Recognition of a HicB-like antitoxin by a designed minibinder

The starting design was an 87-residue minibinder set against a HicB-like antitoxin from Pseudomonadota. All structures and binding effects described here were predicted by computer, and none was measured at the bench.

Target sequence: MFLYIAIHKDAETGYGVTVPSLPGCFSYGNTLNQAIEEVKQAILFHIEGMLEDGKEPETNQPALETLITNPDYAGAQWFGIEVNIDHLTFKPERFNVSWPKYILNKVDTYVSQTHDTRSNFLAKAALERINRTEQNVGIAK

Starting binder: GYELIQVGEDIYVVLDDDGKVVIKLIFEDLPNGIEVAHILLVKGASKEVKRVARILAKEVIKEFEEKKKNGEIRIFYIHVKTEDLNN

Structure prediction before any mutation:
């Protein structure tokens, strides 16, 4: 997973890190290398929380030009980093299912028209159904 | 459950039902209106402990955003890390 990060350094402080594509994700380190390594752990921690809440992390980054001109990040140095999220169960698994052909044809028609995939559509639909069921159980008490 | 206890001026701990420390929260005031909150999780923290830490982080961010709006601080950071808390 590729991300842009903003790093701020004042003369008497360490390195403060902000992750624009993950609001509320920060880090801090006494050296540049430590700050970069710590933000990778902060990103994993943040994404784990999003997944537990039934949310997917945004994989598209804002345009760097837009980030650089944003006054909220004035004085930042910008870095691109790669974070391995495979251990958060984003790694695809293959499995076999048997479905009525009529249902599968509807899914395949829809994903073709929307430039999606069967696998991605089905995974999102399953999560959406689970989240609705868990919310209703919590509401019902 | 989990219990948040102040153990120093800028230091808080979260205890589990067994009275063990699972999270340590440390506030650090830096020059030029910079504030850092260090949220230290016990090594091998459970999913429940991690959820408590994320809730705590959101509450700290909310408090820092208010201080920033009031001009009490200029900028803030949250530092989340695993640490050996029971030695």

The binder's fifth strand lay along the target's sheet, with a backbone hydrogen bond from I78 to target S27 and neighbouring side chains resting on target F26 and Y28. Its first helix faced a target helix, where binder K50 and R54 leaned on F45 and formed salt bridges with E48 and E52, respectively. This design was the first incumbent, the best so far, from which each variant was made and against which it was judged.

Round 1 introduced V36M + Y77A + I78L and ranked far worse. Binder V36 had touched target Y28, Y77 had covered G16, V17 and Y28, and I78 had rested on F26. The variant could not be placed reliably. Removing a ring while reshaping nearby hydrophobic side chains may have spoiled the fit between the sheets, though no single mutation could be blamed.

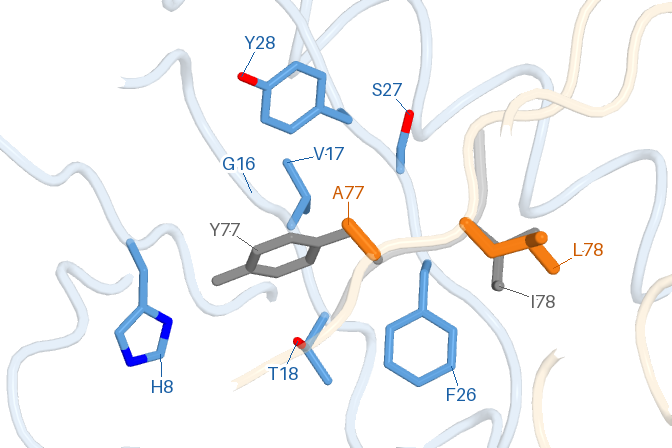
Y77A and I78L near target G16, V17, F26 and Y28, with the variant laid onto the earlier pose; old side chains are gray, new ones orange and target residues blue. Each close-up shows one of several predicted models, with close polar atoms joined by dashes; the text counts only contacts that most of the models share.

In round 2, K50R left the ranking essentially unchanged and was not kept. Like lysine, arginine at this position in the binder helix lay against target F45 and paired with target E48. Both offer a long aliphatic stem ending in a positive charge, which probably made them interchangeable.

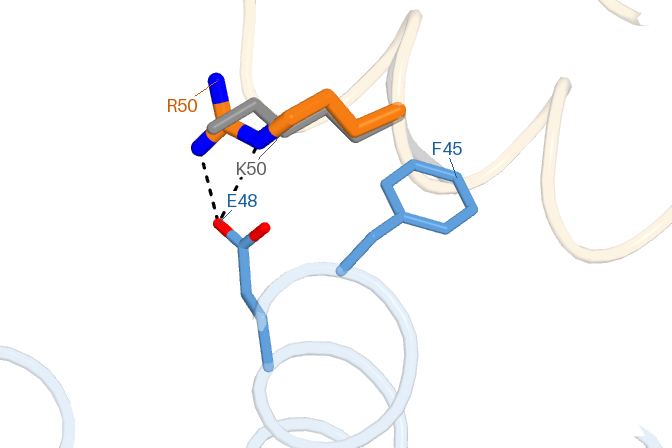
K50R beside target F45 and E48.

The modelled interaction got weaker with I5V + E35M + A57L in round 3. None of these binder positions had held a steady contact, and the new L57 only grazed target F45. Elsewhere, binder L30 lost target Y28 and Y77 lost target V17. The effect was apparently indirect, and the contacts did not reveal its source.

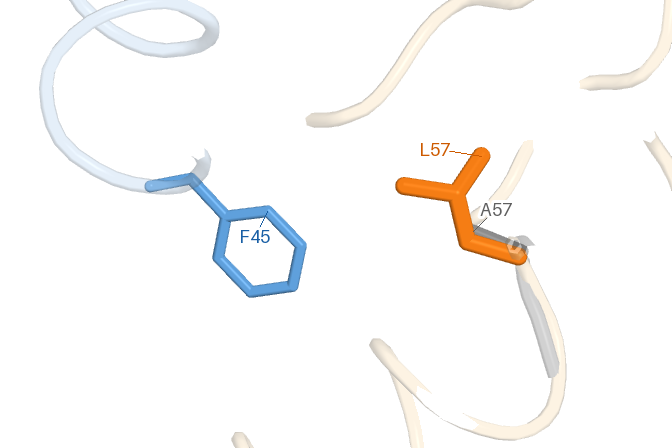
A57L near target F45, with the old binder laid onto the new pose.

Round 4 tried Y77F, which ranked better and became the incumbent. The ring on the binder's fifth strand stayed on target G16 and V17 but exchanged Y28 for H8, and binder I75 now reached H8 as well. Glycine leaves room for a flat ring to lie close to a sheet, and shedding the hydroxyl may have let this one settle without burying a polar group.

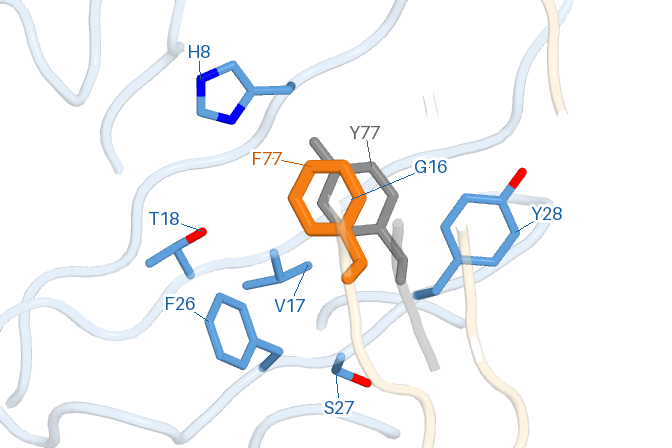
Y77F among target H8, G16, V17 and Y28.

K47R, in round 5, made no real difference to the ranking and was set aside. Lysine in the binder helix had scarcely reached target E52, whereas arginine lay against it and formed a salt bridge. An exposed ion pair competes with water, which may explain why it earned so little.

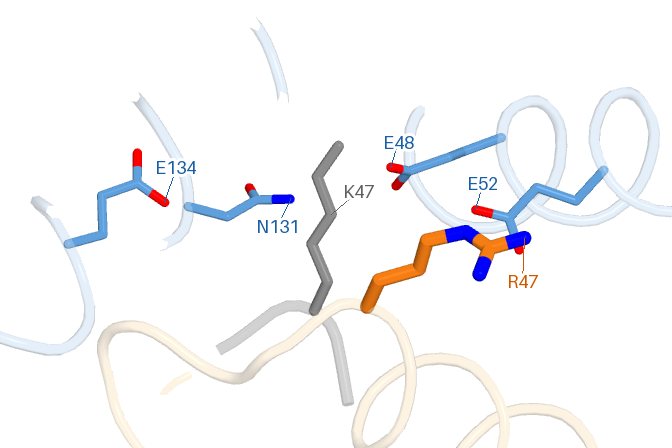
K47R with target E48, E52, N131 and E134.

Round 6 combined E48T + R54V + F76W and was far inferior by the score. Binder E48 had only brushed target Q135, but F76 had rested on target F26. R54 had lain across target F45 and G49, hydrogen-bonded to the F45 backbone and paired with E48 and E52. No dependable pose emerged. Valine could not supply arginine's polar bonds, making it a plausible but unproven cause.

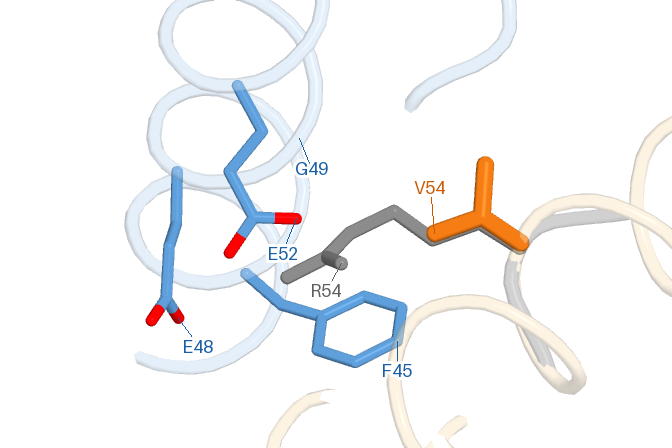
R54V near target F45, E48, G49 and E52, with the variant laid onto the earlier pose.

With K50W in round 7, the modelled interaction became much weaker. Tryptophan still touched target F45, but the salt bridge to target E48 was gone. Binder L41 also left F45, and R54 lost its hydrogen bond to that residue's backbone. Given that arginine had been tolerated, the site seemed to prefer a flexible cation to a rigid, neutral ring.

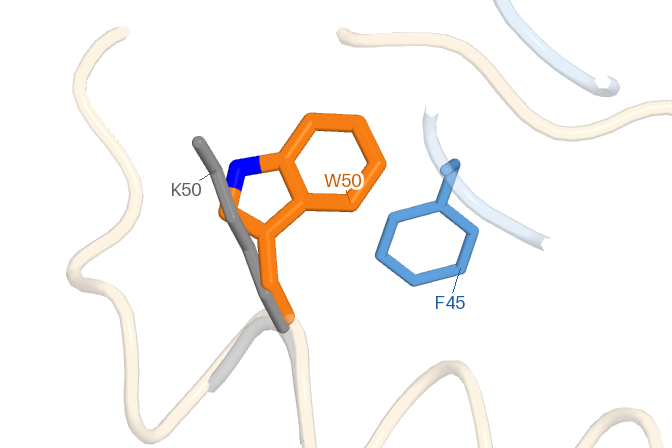
K50W at target F45, with the old binder laid onto the new pose.

I78W ranked far worse in round 8. Tryptophan kept the binder strand's contacts with target F26 and S27, and added F45 and a hydrogen bond to the G24 backbone. However, binder H38 came away from target Y28, L41 from F45 and I61 from F26. The large ring probably gained its contacts by crowding out its neighbours.

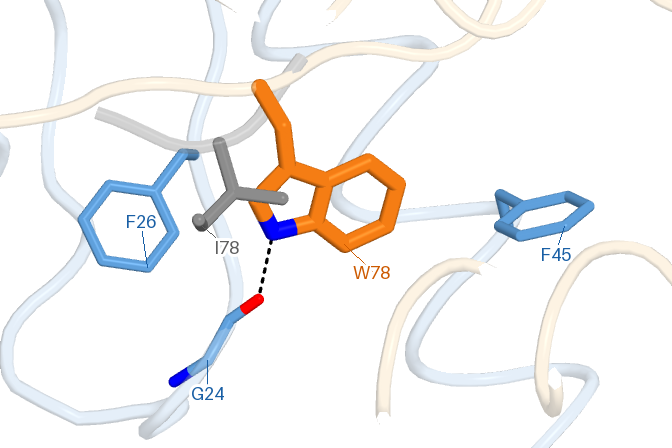
I78W among target G24, F26 and F45.

Round 9 brought I34Y + V36A + R54Q and a far inferior score. Binder I34 and V36, on the fourth strand, had touched target D10 and Y28, while R54 had engaged the target helix. The variant had no credible pose. Thinner cover over Y28 and the loss of charge at position 54 could each have contributed.

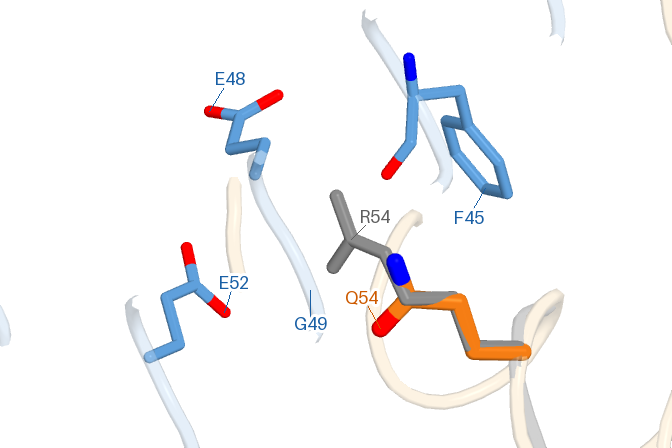
R54Q near target F45, E48, G49 and E52, with the variant laid onto the earlier pose.

The mutation in round 10 was H79F, and the modelled interaction weakened greatly. The binder's histidine had rested on target Y28 and hydrogen-bonded to both its backbone and target E38. Phenylalanine touched S27, Y28 and E38 but could make neither bond, and the adjacent backbone link from binder I78 to target S27 disappeared. A ring alone was apparently not enough beside this carboxylate.

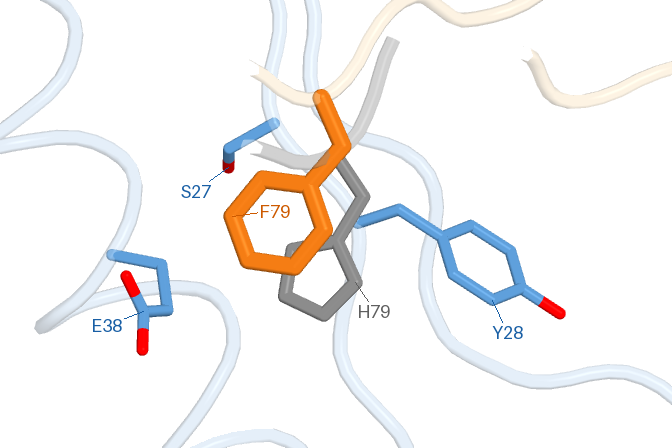
H79F against target S27, Y28 and E38.

In round 11, D17K + K47R + I75R was superior by the score and replaced the incumbent. Binder position 17, in a loop, made no steady contact before or after. R47 paired with target E52 and hydrogen-bonded to N131. Where I75 had simply touched target H8, R75 added hydrogen bonds to H8 and to the backbones of D72 and A74. Since K47R alone had been neutral, R75 was an attractive explanation, but it was never tested separately, and the added positive charge may also have suited this acidic surface.

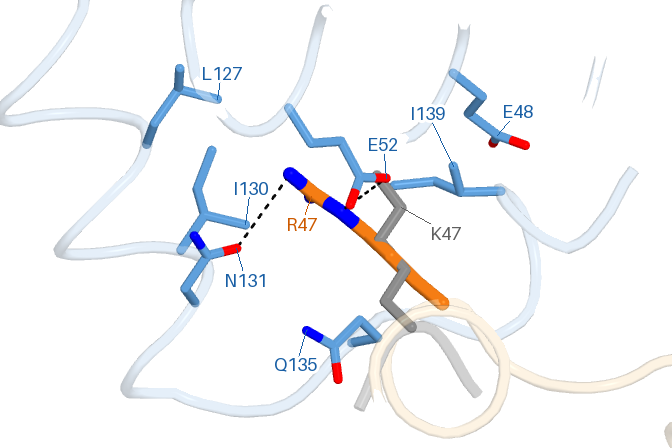
K47R near target E48, E52, L127, I130 and N131.

I34Q + K58R + I78E, tested in round 12, ranked far worse. Binder Q34 lost the contact with target D10, while R58 turned a glancing approach to target D53 into a salt bridge. E78 no longer packed on target F26, and its backbone bonded to G24 and F26 instead of S27. A charge in this hydrophobic spot may have disturbed the strand pairing, although its share of the loss was not isolated.

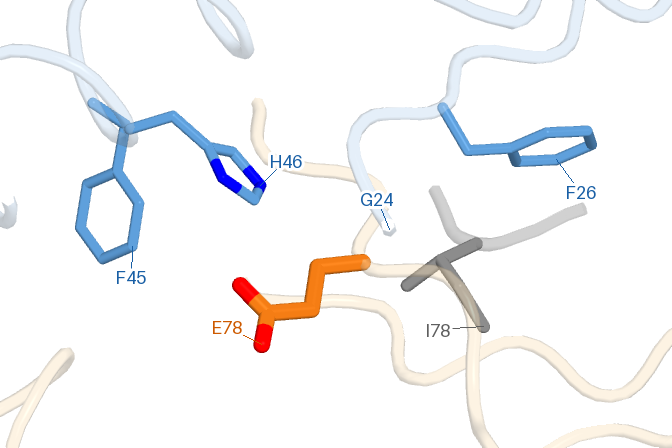
I78E among target G24, F26, F45 and H46.

Round 13 made N32D + E48Y + K50V, and the modelled interaction was much weaker. D32, in a binder loop, put a negative charge close to target D10. Binder Y48 gained packing on target E134 and Q135, while V50 kept target F45 but gave up the salt bridge to target E48. Binder L41 slipped off F45, and R47 lost its bond to N131. Repulsion and lost charge pairing were both plausible causes.

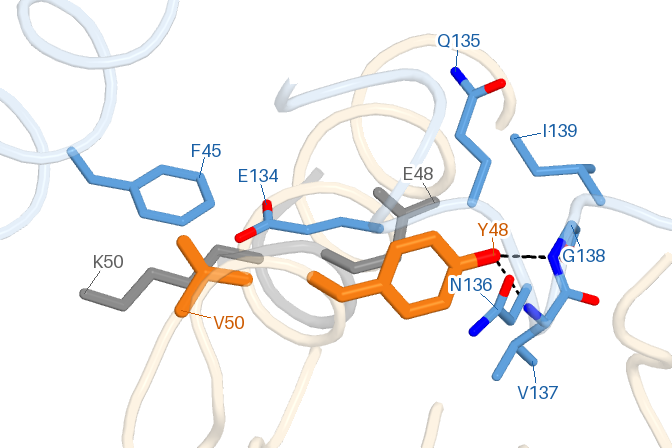
E48Y and K50V with target F45, E134 and Q135.

R51Q ranked level with the incumbent in round 14 and was not adopted. Arginine in the binder helix had hydrogen-bonded to target N131, whereas glutamine merely skimmed E52 and D53. Binder R54 also lost its salt bridge to E52, suggesting that neither link was essential.

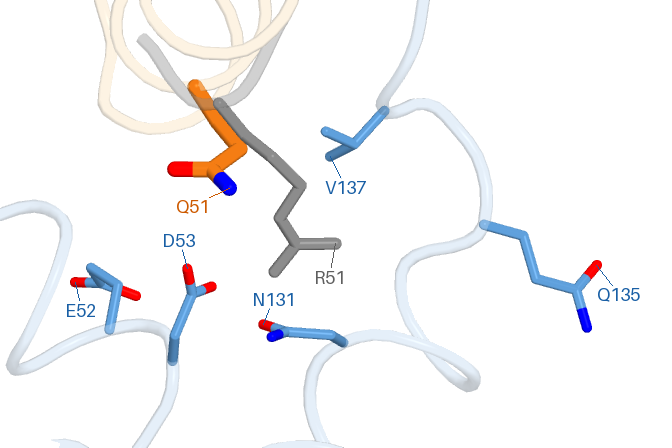
R51Q near target E52, D53 and N131.

Round 15 tried R51K, with no appreciable change by the score, and the incumbent stayed. Lysine found no steady partner, and neither it nor binder R47 bonded to target N131. That residue therefore appeared to contribute little.

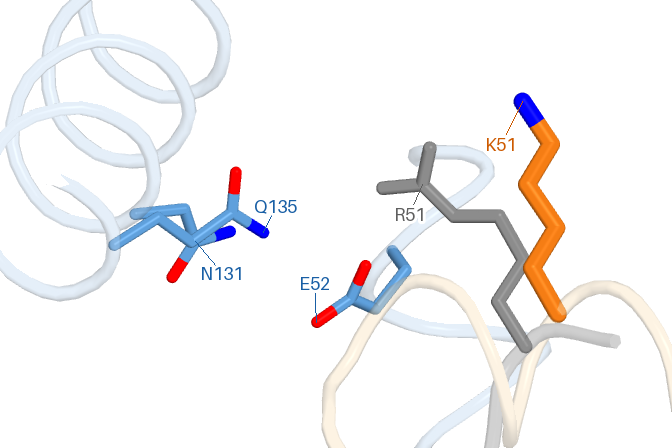
R51K near target E52, N131 and Q135.

For E28R in round 16, the modelled interaction was about as strong as before, and the mutation was dropped. Both side chains, on the binder's third strand, only grazed target Y28. Binder H38 lost its contact with Y28 and H79 its bond to the Y28 backbone, without evident cost. The position was probably too peripheral for its charge to matter.

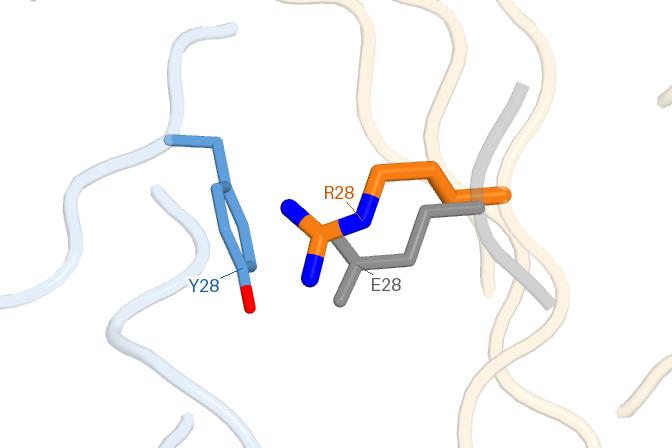
Binder E28R beside target Y28.

Y2F + R54I + H79R ranked far worse in round 17. Binder position 2 stayed clear of the target. Of arginine's contacts, I54 kept only the packing on target F45, and R79 formed a salt bridge with target E38 but abandoned Y28. The pose shifted, and binder K50 lost target E48. Altering both the helix and strand contacts at once left the blame unresolved.

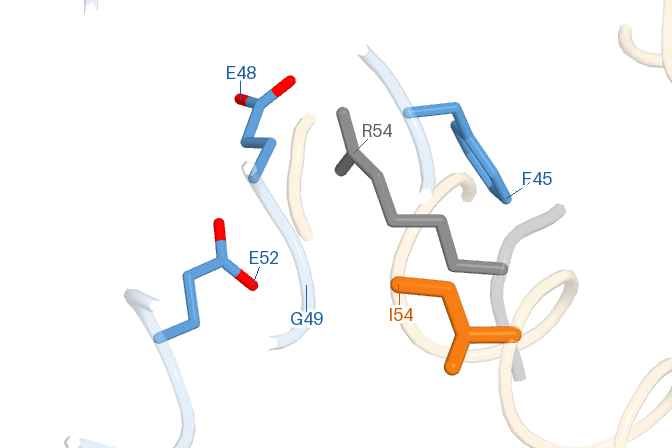
R54I near target F45, E48, G49 and E52.

The best design overall was the incumbent from round 11, carrying D17K + K47R + Y77F + I75R. It ranked better than the start, and its interface was predicted with confidence.

Final binder: GYELIQVGEDIYVVLDKDGKVVIKLIFEDLPNGIEVAHILLVKGASREVKRVARILAKEVIKEFEEKKKNGEIRRFFIHVKTEDLNN

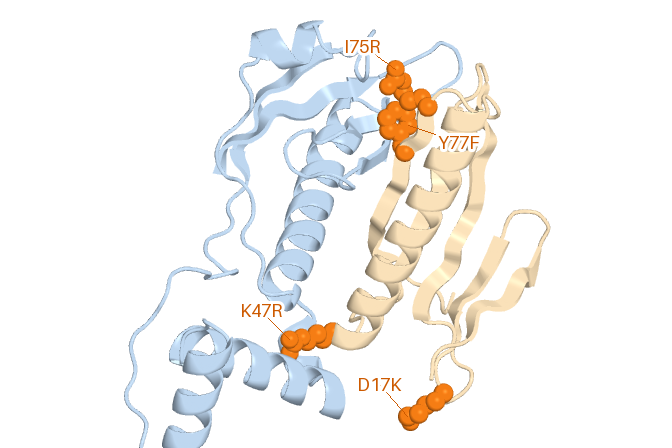
The final complex, with the target pale blue, the binder pale orange and side chains that differ from the start as orange spheres.

For this target, the predictions favor a binder strand paired with S27 and carrying well-fitted side chains: phenylalanine at 77 over target G16 and V17, a compact hydrophobe such as isoleucine at 78 on F26, and histidine at 79 bonding to E38. On the binder helix, they favor long cations that cover target F45 and reach its acidic neighbours, with lysine or arginine at 50 and probably arginine at 54, which was only ever replaced in combination. Arginines at binder 47 and 75 belong to the preferred design without individual proof, while positions 28 and 51 appear tolerant. The predictions argue against tryptophan at 50 or 78 and phenylalanine at 79, and more tentatively against acids at 78 or near target D10. Extra contacts were a poor guide when they came at the expense of those around target F26, S27 and F45.